# Fitting a nanobody to the helical face of ClpS

How does a binder grip a surface where aromatic rings lie among acidic and basic side chains? It has to cover the rings without stranding the charges away from water. That is the problem at this site on the ATP-dependent Clp protease adapter protein ClpS from Gloeobacter. All structures and binding outcomes here are computed predictions, not measurements.

The target: MSTETLERKSVQRKPMPLYKVLLHNDDHTPMNYVIEVLMKTIPKMQPSKARKIMLEAHNGGVAVVIVCALEHAEFYSESLNRHNLTSTYEPDC

The starting nanobody: QVQLQESGGGLVQAGGSLRLSCAASGSDLSDYAVGWYRQAPGKQREFVAISNDEYAYYAGSVKGRFTISRDNAKNTVYLQMNSLEPEDTAVYYCNVLEGEEEYWGQGTQVTVSA

The predicted pose of the binder on its target:
Amino acid sequence: MSTETLERKSVQRKPMPLYKVLLHNDDHTPMNYVIEVLMKTIPKMQPSKARKIMLEAHNGGVAVVIVCALEHAEFYSESLNRHNLTSTYEPDC
Amino acid sequence: QVQLQESGGGLVQAGGSLRLSCAASGSDLSDYAVGWYRQAPGKQREFVAISNDEYAYYAGSVKGRFTISRDNAKNTVYLQMNSLEPEDTAVYYCNVLEGEEEYWGQGTQVTVSA
């Protein structure tokens, strides 16, 4: 029973065109602040995942924060940059 | 599993206003960025607006005319559409991201007559 709501059709598609949101290393940003911003910005971001992402960026120069549709990726990247982190987004080929 | 339902569409004359609602169940919208998209006949779906509790971002074609807002107590996001033009005619959809998947509502028709 997929839906009991009106006869309107629901469109769900997976996969869809996806983009990676990237966090770039910044040696001057405290690690706990990076974790706090990730948790504030990314829906349902868990502390352990935020720490993993922060460490991946620190150790490898860049980490994938989330993979999502273009407009969400733009929104999250802009939000991270507004909090003084360095973020970009690119197609998830 | 989040489920979304749009409402508030209809027929309106150019220059008029409508307010769309995106009601959610199965998850708390305060935890999400909620996007609005639209699709006119024969065209691809296009972005309209996205917001979280902190700020909102709008497509250039609707900036200044459309406003997104939230009522977290009702688990509902609104799209206030002012100064409507015939070019705004479309089915309007809301979506959320859960994990790496997007979930969409069924859409609500907005028709703007000259």
């Amino acid at each position: 029973m997929s839906t009991e709501t009106l006869e309107r059709k629901s469109v769900q598609r997976k996969p869809m065109p996806l983009y990676k949101v990237l966090l770039h290393n910044d040696d001057h940003t405290p690690m706990n602040y990076v974790i706090e911003v990730l948790m504030k910005t990314i829906p349902k971001m868990q502390p352990s995942k935020a720490r993993k992402i922060m460490l991946e960026a620190h150790n490898g120069g860049v980490a994938v924060v989330i993979v999502c549709a273009l407009e969400h990726a733009e929104f999250y990247s802009e939000s991270l940059n507004r909090h003084n982190l360095t973020s970009t987004y690119e197609p998830d080929c | 599993q989040v489920q979304l339902q749009e409402s508030g569409g209809g027929l309106v004359q150019a220059g008029g206003s409508l307010r769309l609602s995106c009601a959610a169940s199965g998850s708390d919208l305060s935890d999400y960025a909620v996007g609005w998209y639209r699709q006119a006949p024969g065209k691809q779906r296009e972005f309209v607006a996205i917001s979280n509790d902190e700020y909102a971002y709008y497509a250039g074609s609707v900036k200044g005319r459309f406003t997104i807002s939230r009522d977290n107590a009702k688990n509902t996001v609104y799209l206030q559409m002012n100064s409507l033009e015939p070019e705004d005619t479309a089915v309007y959809y809301c979506n959320v991201l859960e994990g790496e998947e997007e979930y969409w509502g069924q859409g609500t028709q907005v028709t703007v007559s000259a």

Numbering runs sequentially along each chain rather than by an antibody scheme. Each round edits the reference, the best nanobody so far.

## Round 1

Binder Asn52 in CDR2 touches target Phe75, and binder Glu100 in CDR3 touches target Val67. Does changing asparagine 52 to methionine and glutamate 100 to phenylalanine retain, exceed or fall short of the reference's binding?

It is predicted to fall short. No reliable pose emerges to explain why.

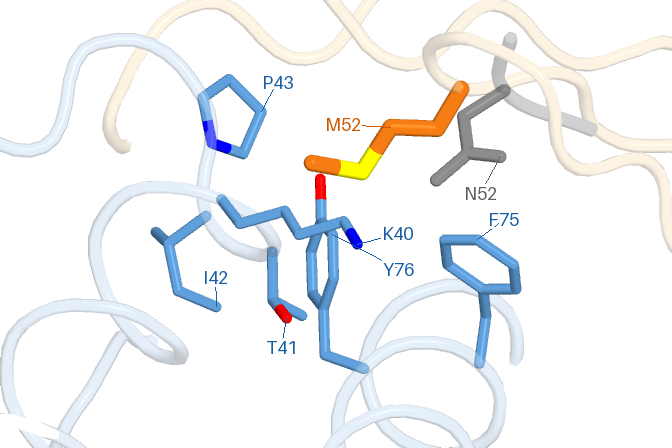
Asparagine 52 to methionine near target Pro43, Phe75 and Tyr76, with the old side chain gray, the new orange and the target's residues blue. In every panel, a dashed line is a polar contact in that particular model; the description keeps to bonds found in a majority of the models.

## Round 2

Binder Tyr55 lies against target Phe75, Ser79 and Arg82, hydrogen-bonding to the backbone of the first two. Does tyrosine 55 to glutamate favor binding or disfavor it?

The prediction disfavors it. The pose is uncertain, but losing a ring that covers the helix is a plausible cause.

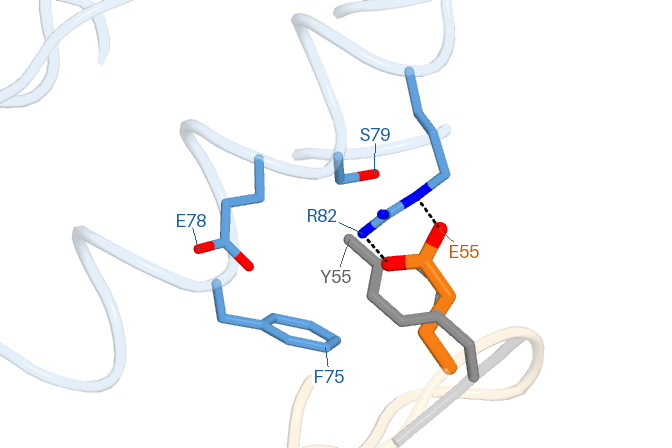
Tyrosine 55 to glutamate, with target Phe75, Ser79 and Arg82.

## Round 3

Binder Asn95 hydrogen-bonds to target His72, while binder Leu97 touches target Cys68, His72 and Tyr76. How do asparagine 95 to histidine and leucine 97 to glutamine affect the design?

It probably matches the reference, which stays. In a shifted pose, the histidine meets target Met16 and the glutamine bonds to the backbone of target Ala69, perhaps offsetting the lost contacts.

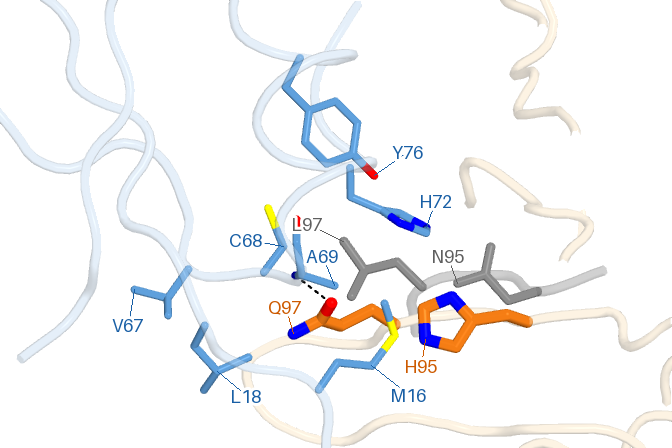
Asparagine 95 to histidine and leucine 97 to glutamine, with target Met16, Ala69 and His72.

## Round 4

Binder Tyr57 in CDR2 rests on target Phe75. Is tyrosine 57 to arginine worth pursuing?

Yes, predicted binding is far better, and this becomes the reference. The arginine forms salt bridges with target Glu74 and Glu78, so a long, positive side chain seems to suit this acidic stretch of helix.

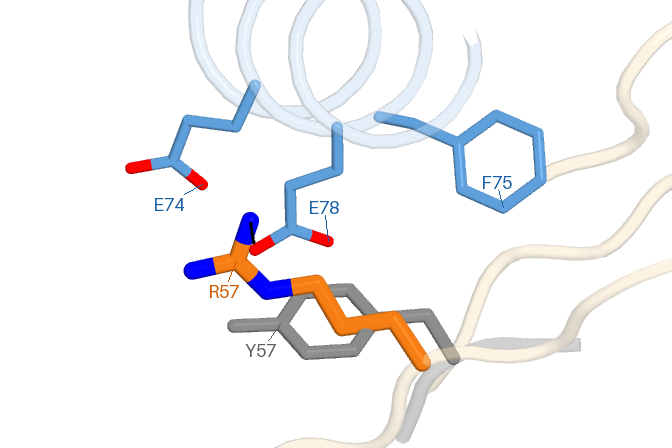
Tyrosine 57 to arginine, with target Glu74, Phe75 and Glu78.

## Round 5

Binder Leu97 now touches target Cys68 and His72. Does leucine 97 to arginine match, beat or trail the reference?

It trails in predicted binding. The arginine reaches target Met16 and Ala69, but binder Asn95 loses its hydrogen bond to target His72, possibly through crowding.

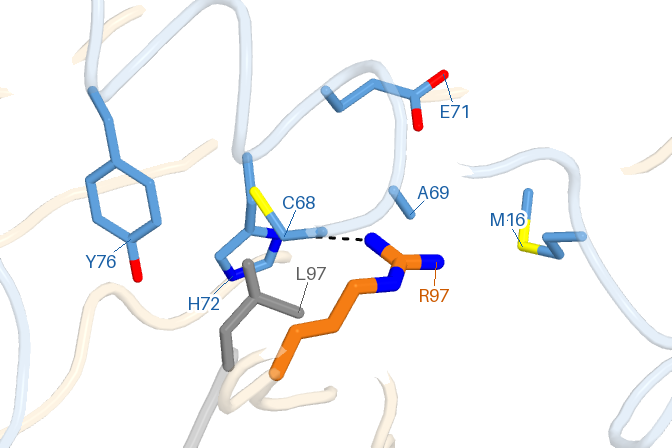
Leucine 97 to arginine, with target Met16, Ala69 and His72.

## Round 6

Binder Ile50 sits against target His72 and Phe75, and binder Leu97 against target Cys68 and His72. Do isoleucine 50 to leucine and leucine 97 to asparagine help or hinder binding?

Neither, the prediction suggests, so the reference stays. The new leucine keeps the same partners and the asparagine keeps only His72, hinting that the Cys68 contact is dispensable.

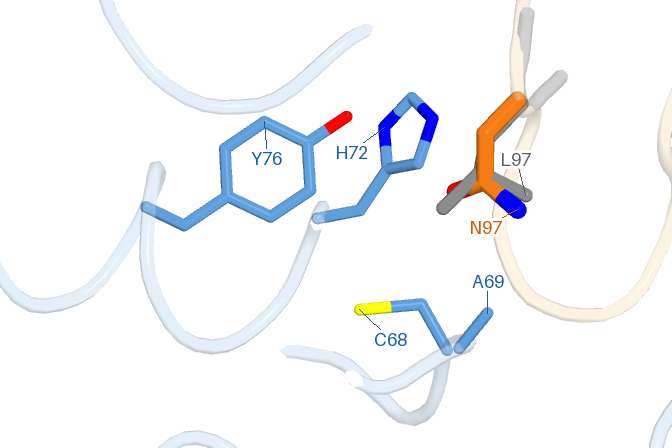
Leucine 97 to asparagine, with target Cys68 and His72.

## Round 7

Binder Leu97 still touches target Cys68 and His72, whereas binder Glu101 has no steady partner. How does the design fare with leucine 97 to alanine and glutamate 101 to isoleucine?

It is predicted to outperform the reference by far, and both edits carry forward. The alanine touches His72, and the isoleucine makes no lasting contact. Binder Glu100 now meets target Leu18 and pairs backbone to backbone with target Val67, though it nears the target's acidic Asp92. CDR3 may be settling closer, but neither edit can take sole credit.

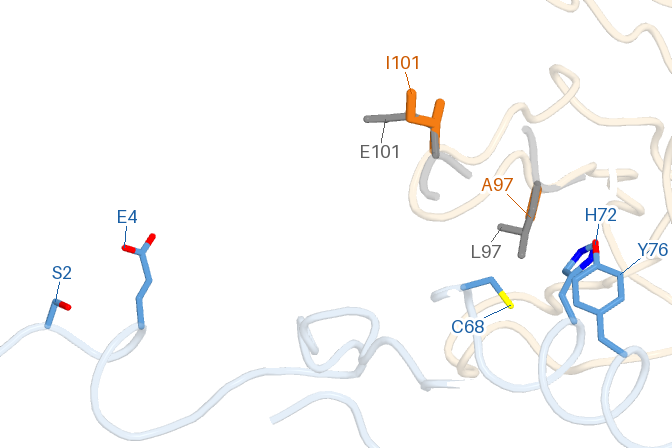
Leucine 97 to alanine and glutamate 101 to isoleucine, with target Cys68, His72 and Tyr76.

## Round 8

Binder Glu54 hydrogen-bonds to target His83, and binder Glu100 lies along target Leu18 and Val67. Are glutamate 54 to arginine and glutamate 100 to tryptophan worth keeping?

No, computed binding is far worse. The arginine approaches target Lys40, and the tryptophan only grazes Val67. Charge repulsion and the lost backbone pairing may both contribute.

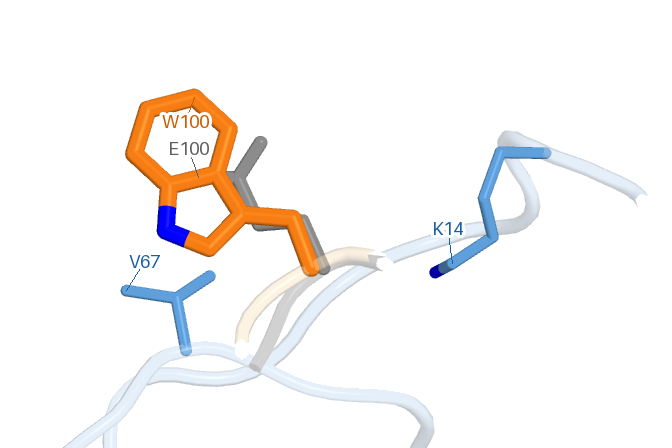
Glutamate 100 to tryptophan near target Lys14 and Val67, with the old binder overlaid on the new pose.

## Round 9

Binder Tyr32 in CDR1 leans on target Pro43. Does tyrosine 32 to serine preserve, raise or lower binding?

It lowers predicted binding sharply. Serine hardly reaches the proline, and the hydrogen bonds from binder Asn95 and Glu100 disappear. The ring may help hold CDR3 in position.

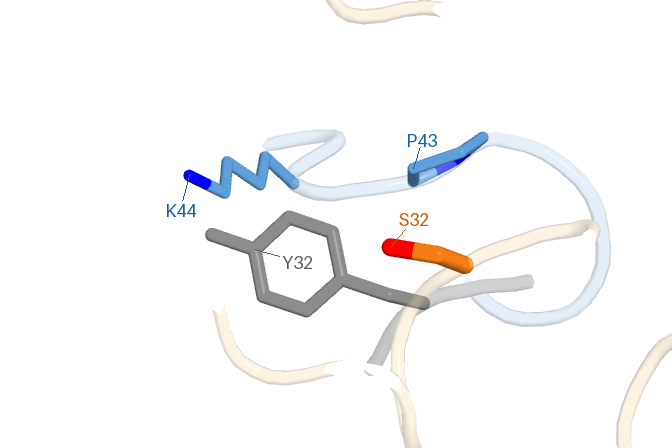
Tyrosine 32 to serine, with target Pro43 and Lys44.

## Round 10

Binder Gly35 scarcely meets target His72, while binder Arg57 pairs with target Glu74 and Glu78. Do glycine 35 to leucine and arginine 57 to tyrosine favor binding or disfavor it?

They are predicted to disfavor it. The leucine contacts target Glu71 and His72, and the tyrosine hydrogen-bonds to target Arg82, but these gains apparently cannot replace the salt bridges and binder Tyr55's lost hydrogen bonds.

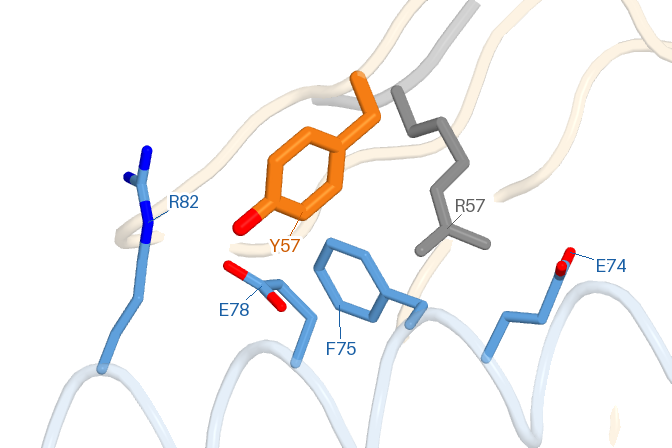
Arginine 57 to tyrosine, with target Glu74, Glu78 and Arg82.

## Round 11

Binder Tyr32 covers target Pro43, and binder Ser51 just brushes target Phe75. What do tyrosine 32 to alanine and serine 51 to threonine do to the design?

It probably underperforms the reference by a wide margin. Both new residues make only faint contact, the pose moves, and binder Tyr37 loses its hydrogen bond to target Glu71. The missing ring is the likelier cause, given round 9.

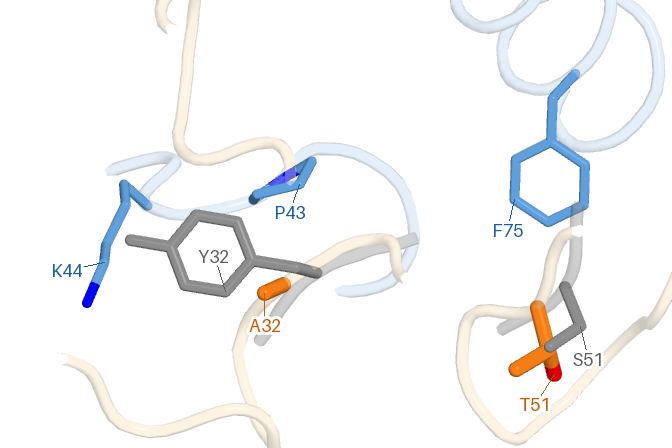
Tyrosine 32 to alanine and serine 51 to threonine, with target Pro43 and Phe75.

## Round 12

Binder Ala33 touches target Phe75, and binder Tyr55 spans target Phe75, Glu78, Ser79 and Arg82. Are alanine 33 to serine and tyrosine 55 to isoleucine worth pursuing?

No, modelled binding is worse. The serine hydrogen-bonds to target His72 and Tyr76, but the isoleucine gives up Glu78 and the bonds to the helix backbone. A branched chain may cover this helix less well than a ring.

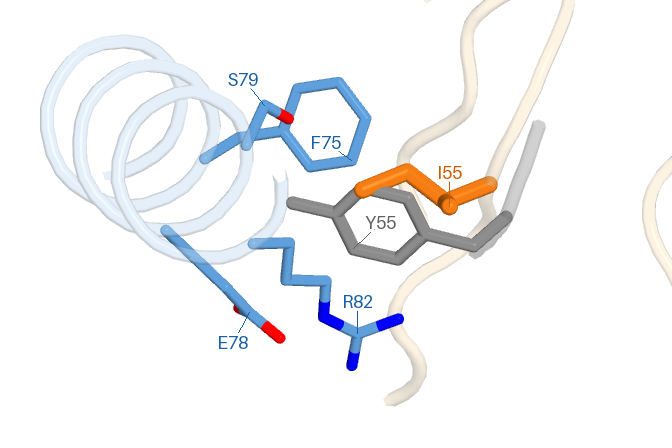
Tyrosine 55 to isoleucine, with target Phe75, Glu78, Ser79 and Arg82.

## Round 13

Binder Tyr32 rests on target Pro43. Does tyrosine 32 to asparagine retain, exceed or fall short of the reference's binding?

It falls far short in the prediction. Contact with the proline fades and the same CDR3 hydrogen bonds vanish as with serine, suggesting that a small polar group cannot replace the ring.

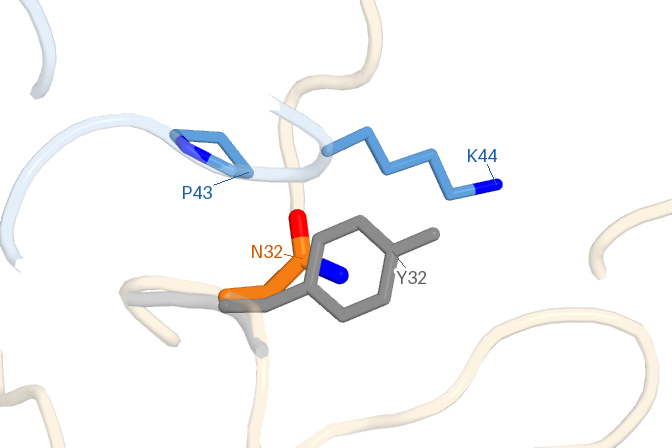
Tyrosine 32 to asparagine, with target Pro43 and Lys44.

## Round 14

Binder Asn52 and Arg57 both touch target Phe75, and the arginine bridges to target Glu74 and Glu78. Do asparagine 52 to proline and arginine 57 to proline help or hurt?

They hurt predicted binding badly, leaving no trustworthy pose. The positive charge is gone, and rigid prolines may also distort CDR2.

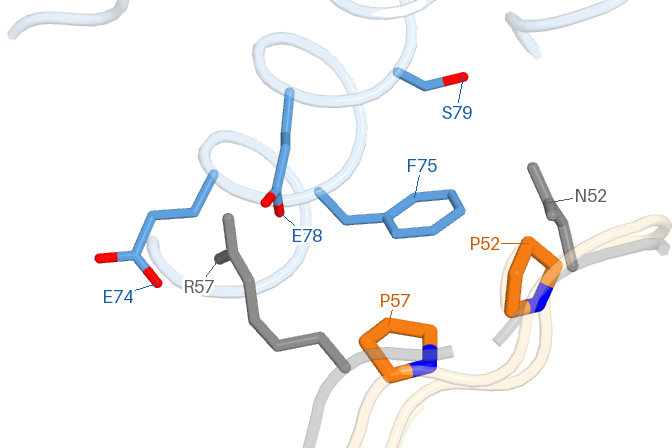
Asparagine 52 to proline and arginine 57 to proline, with target Glu74, Phe75 and Glu78.

## Round 15

Binder Tyr55 bonds to the backbone of target Phe75 and Ser79, and binder Glu100 lies on target Leu18 and Val67, near Asp92. How do tyrosine 55 to phenylalanine and glutamate 100 to isoleucine affect the design?

It probably outperforms the reference, and takes its place. The pose shifts, yet the phenylalanine keeps the ring's packing without the hydrogen bonds. The isoleucine keeps its packing and backbone pairing while removing a negative charge beside Asp92. That relief may explain the gain, though neither edit is tested alone.

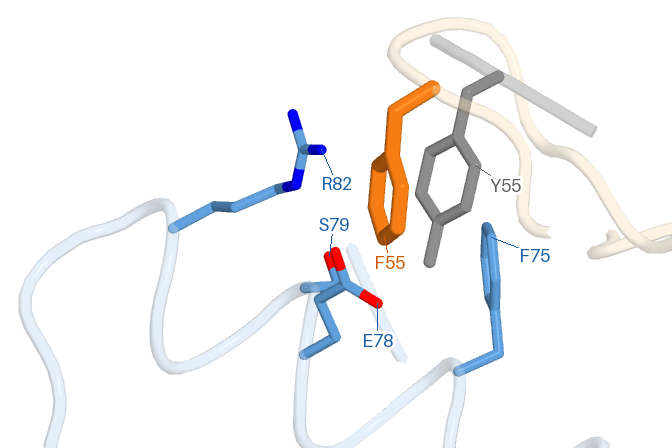
Tyrosine 55 to phenylalanine, with target Phe75, Glu78, Ser79 and Arg82.

## Round 16

Binder Ile101 has no persistent contact with the target. Is isoleucine 101 to tyrosine worth adopting?

No, it is expected to bind worse. The tyrosine reaches target Gln12 and the pose moves, but the contacts do not explain the decline.

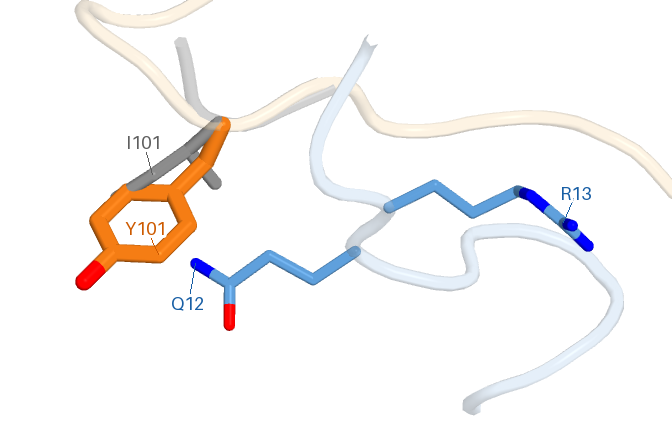
Isoleucine 101 to tyrosine near target Gln12 and Arg13, with the old binder overlaid on the new pose.

## Round 17

Binder Tyr32 meets target Pro43, and binder Asn52 meets target Phe75. Do tyrosine 32 to arginine and asparagine 52 to aspartate maintain, strengthen or weaken binding?

They greatly weaken predicted binding. Both contacts survive in a shifted pose, but the new arginine sits near target Lys44, which probably repels it.

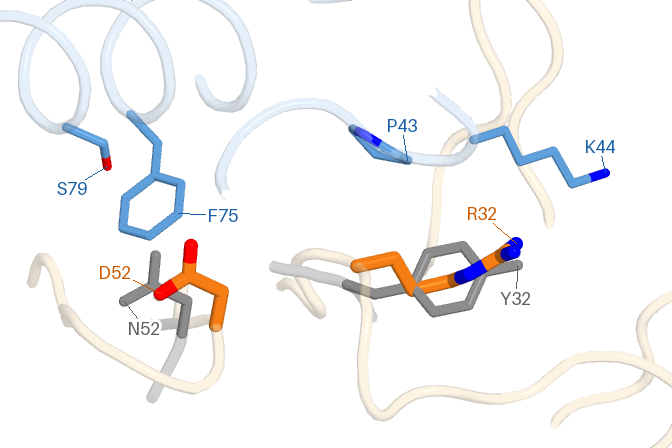
Tyrosine 32 to arginine and asparagine 52 to aspartate, with target Pro43, Lys44 and Phe75.

## Round 18

Binder Tyr32 lies on target Pro43, and binder Arg57 holds target Glu74 and Glu78. Do tyrosine 32 to arginine and arginine 57 to serine favor binding or disfavor it?

The prediction strongly disfavors them. The new arginine again nears target Lys44, the serine offers just a hydrogen bond to Glu78, and the pose shifts. Added repulsion and lost attraction likely combine.

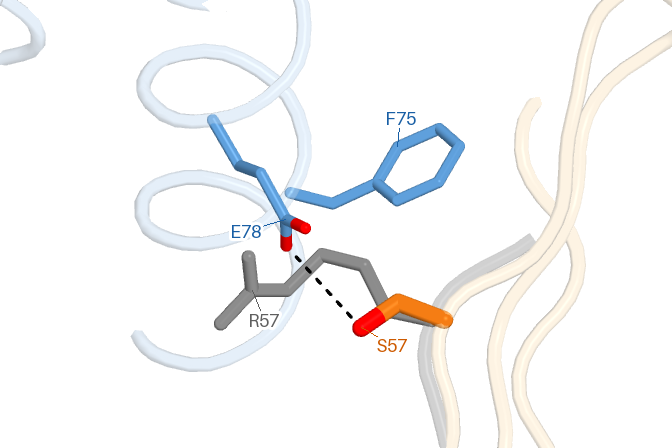
Arginine 57 to serine near target Phe75 and Glu78, with the old binder overlaid on the new pose.

## Round 19

Binder Phe55 covers target Phe75, Glu78, Ser79 and Arg82. How does phenylalanine 55 to glutamate compare with the reference?

It is predicted to do far worse, despite a salt bridge to Arg82 and a hydrogen bond to Ser79. As in round 2, the ring's broad nonpolar face seems to matter more than anything an acid supplies.

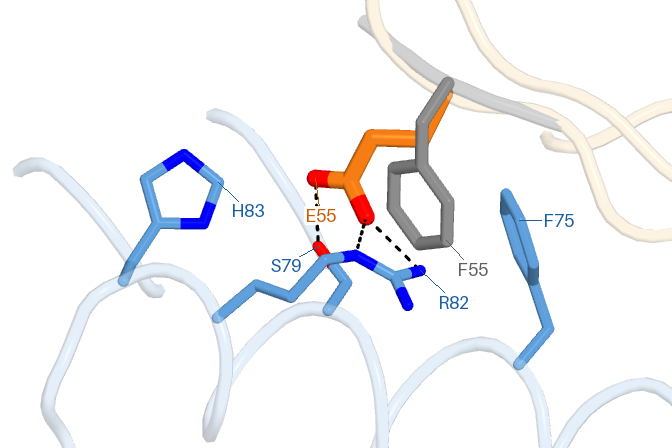
Phenylalanine 55 to glutamate near target Phe75, Ser79 and Arg82, with the old binder overlaid on the new pose.

## What this target wants

The best design comes from round 15: QVQLQESGGGLVQAGGSLRLSCAASGSDLSDYAVGWYRQAPGKQREFVAISNDEFARYAGSVKGRFTISRDNAKNTVYLQMNSLEPEDTAVYYCNVAEGIIEYWGQGTQVTVSA

It carries tyrosine 55 to phenylalanine, tyrosine 57 to arginine, leucine 97 to alanine, glutamate 100 to isoleucine and glutamate 101 to isoleucine. Its interface is confidently modelled, and its predicted binding is far better than the starting nanobody's.

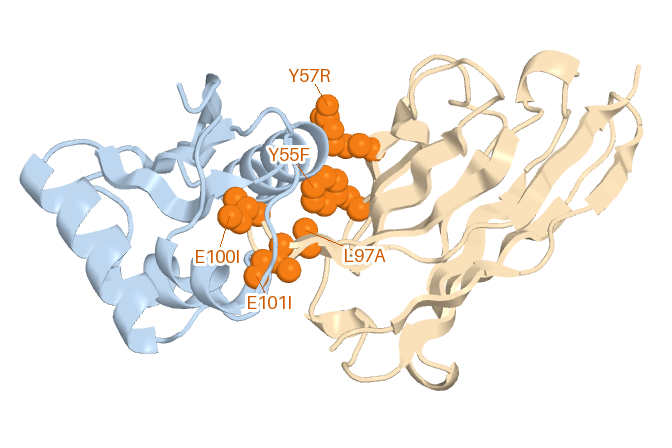
The final complex, with the target pale blue, the binder pale orange and the changed side chains as orange spheres.

The predictions favor a binder that surrounds target Phe75, here using Ala33, Ile50, Asn52 and an aromatic ring at 55, with arginine at 57 to pair with target Glu74 and Glu78. They also favor tyrosine at 32 against target Pro43. In CDR3, the preferred combination is a small residue at 97 with isoleucines at 100 and 101, the backbone at 100 bonding to target Val67. Polar contacts complete the interface: binder Tyr37 with target Glu71, binder Asn95 with target His72, and binder Glu54 with target Lys40 and His83.

The predictions argue against small residues at 32, glutamate at 55, arginine at 97 and tyrosine at 101. Paired edits also warn against removing binder Arg57 or placing positive charge near target Lys40 or Lys44.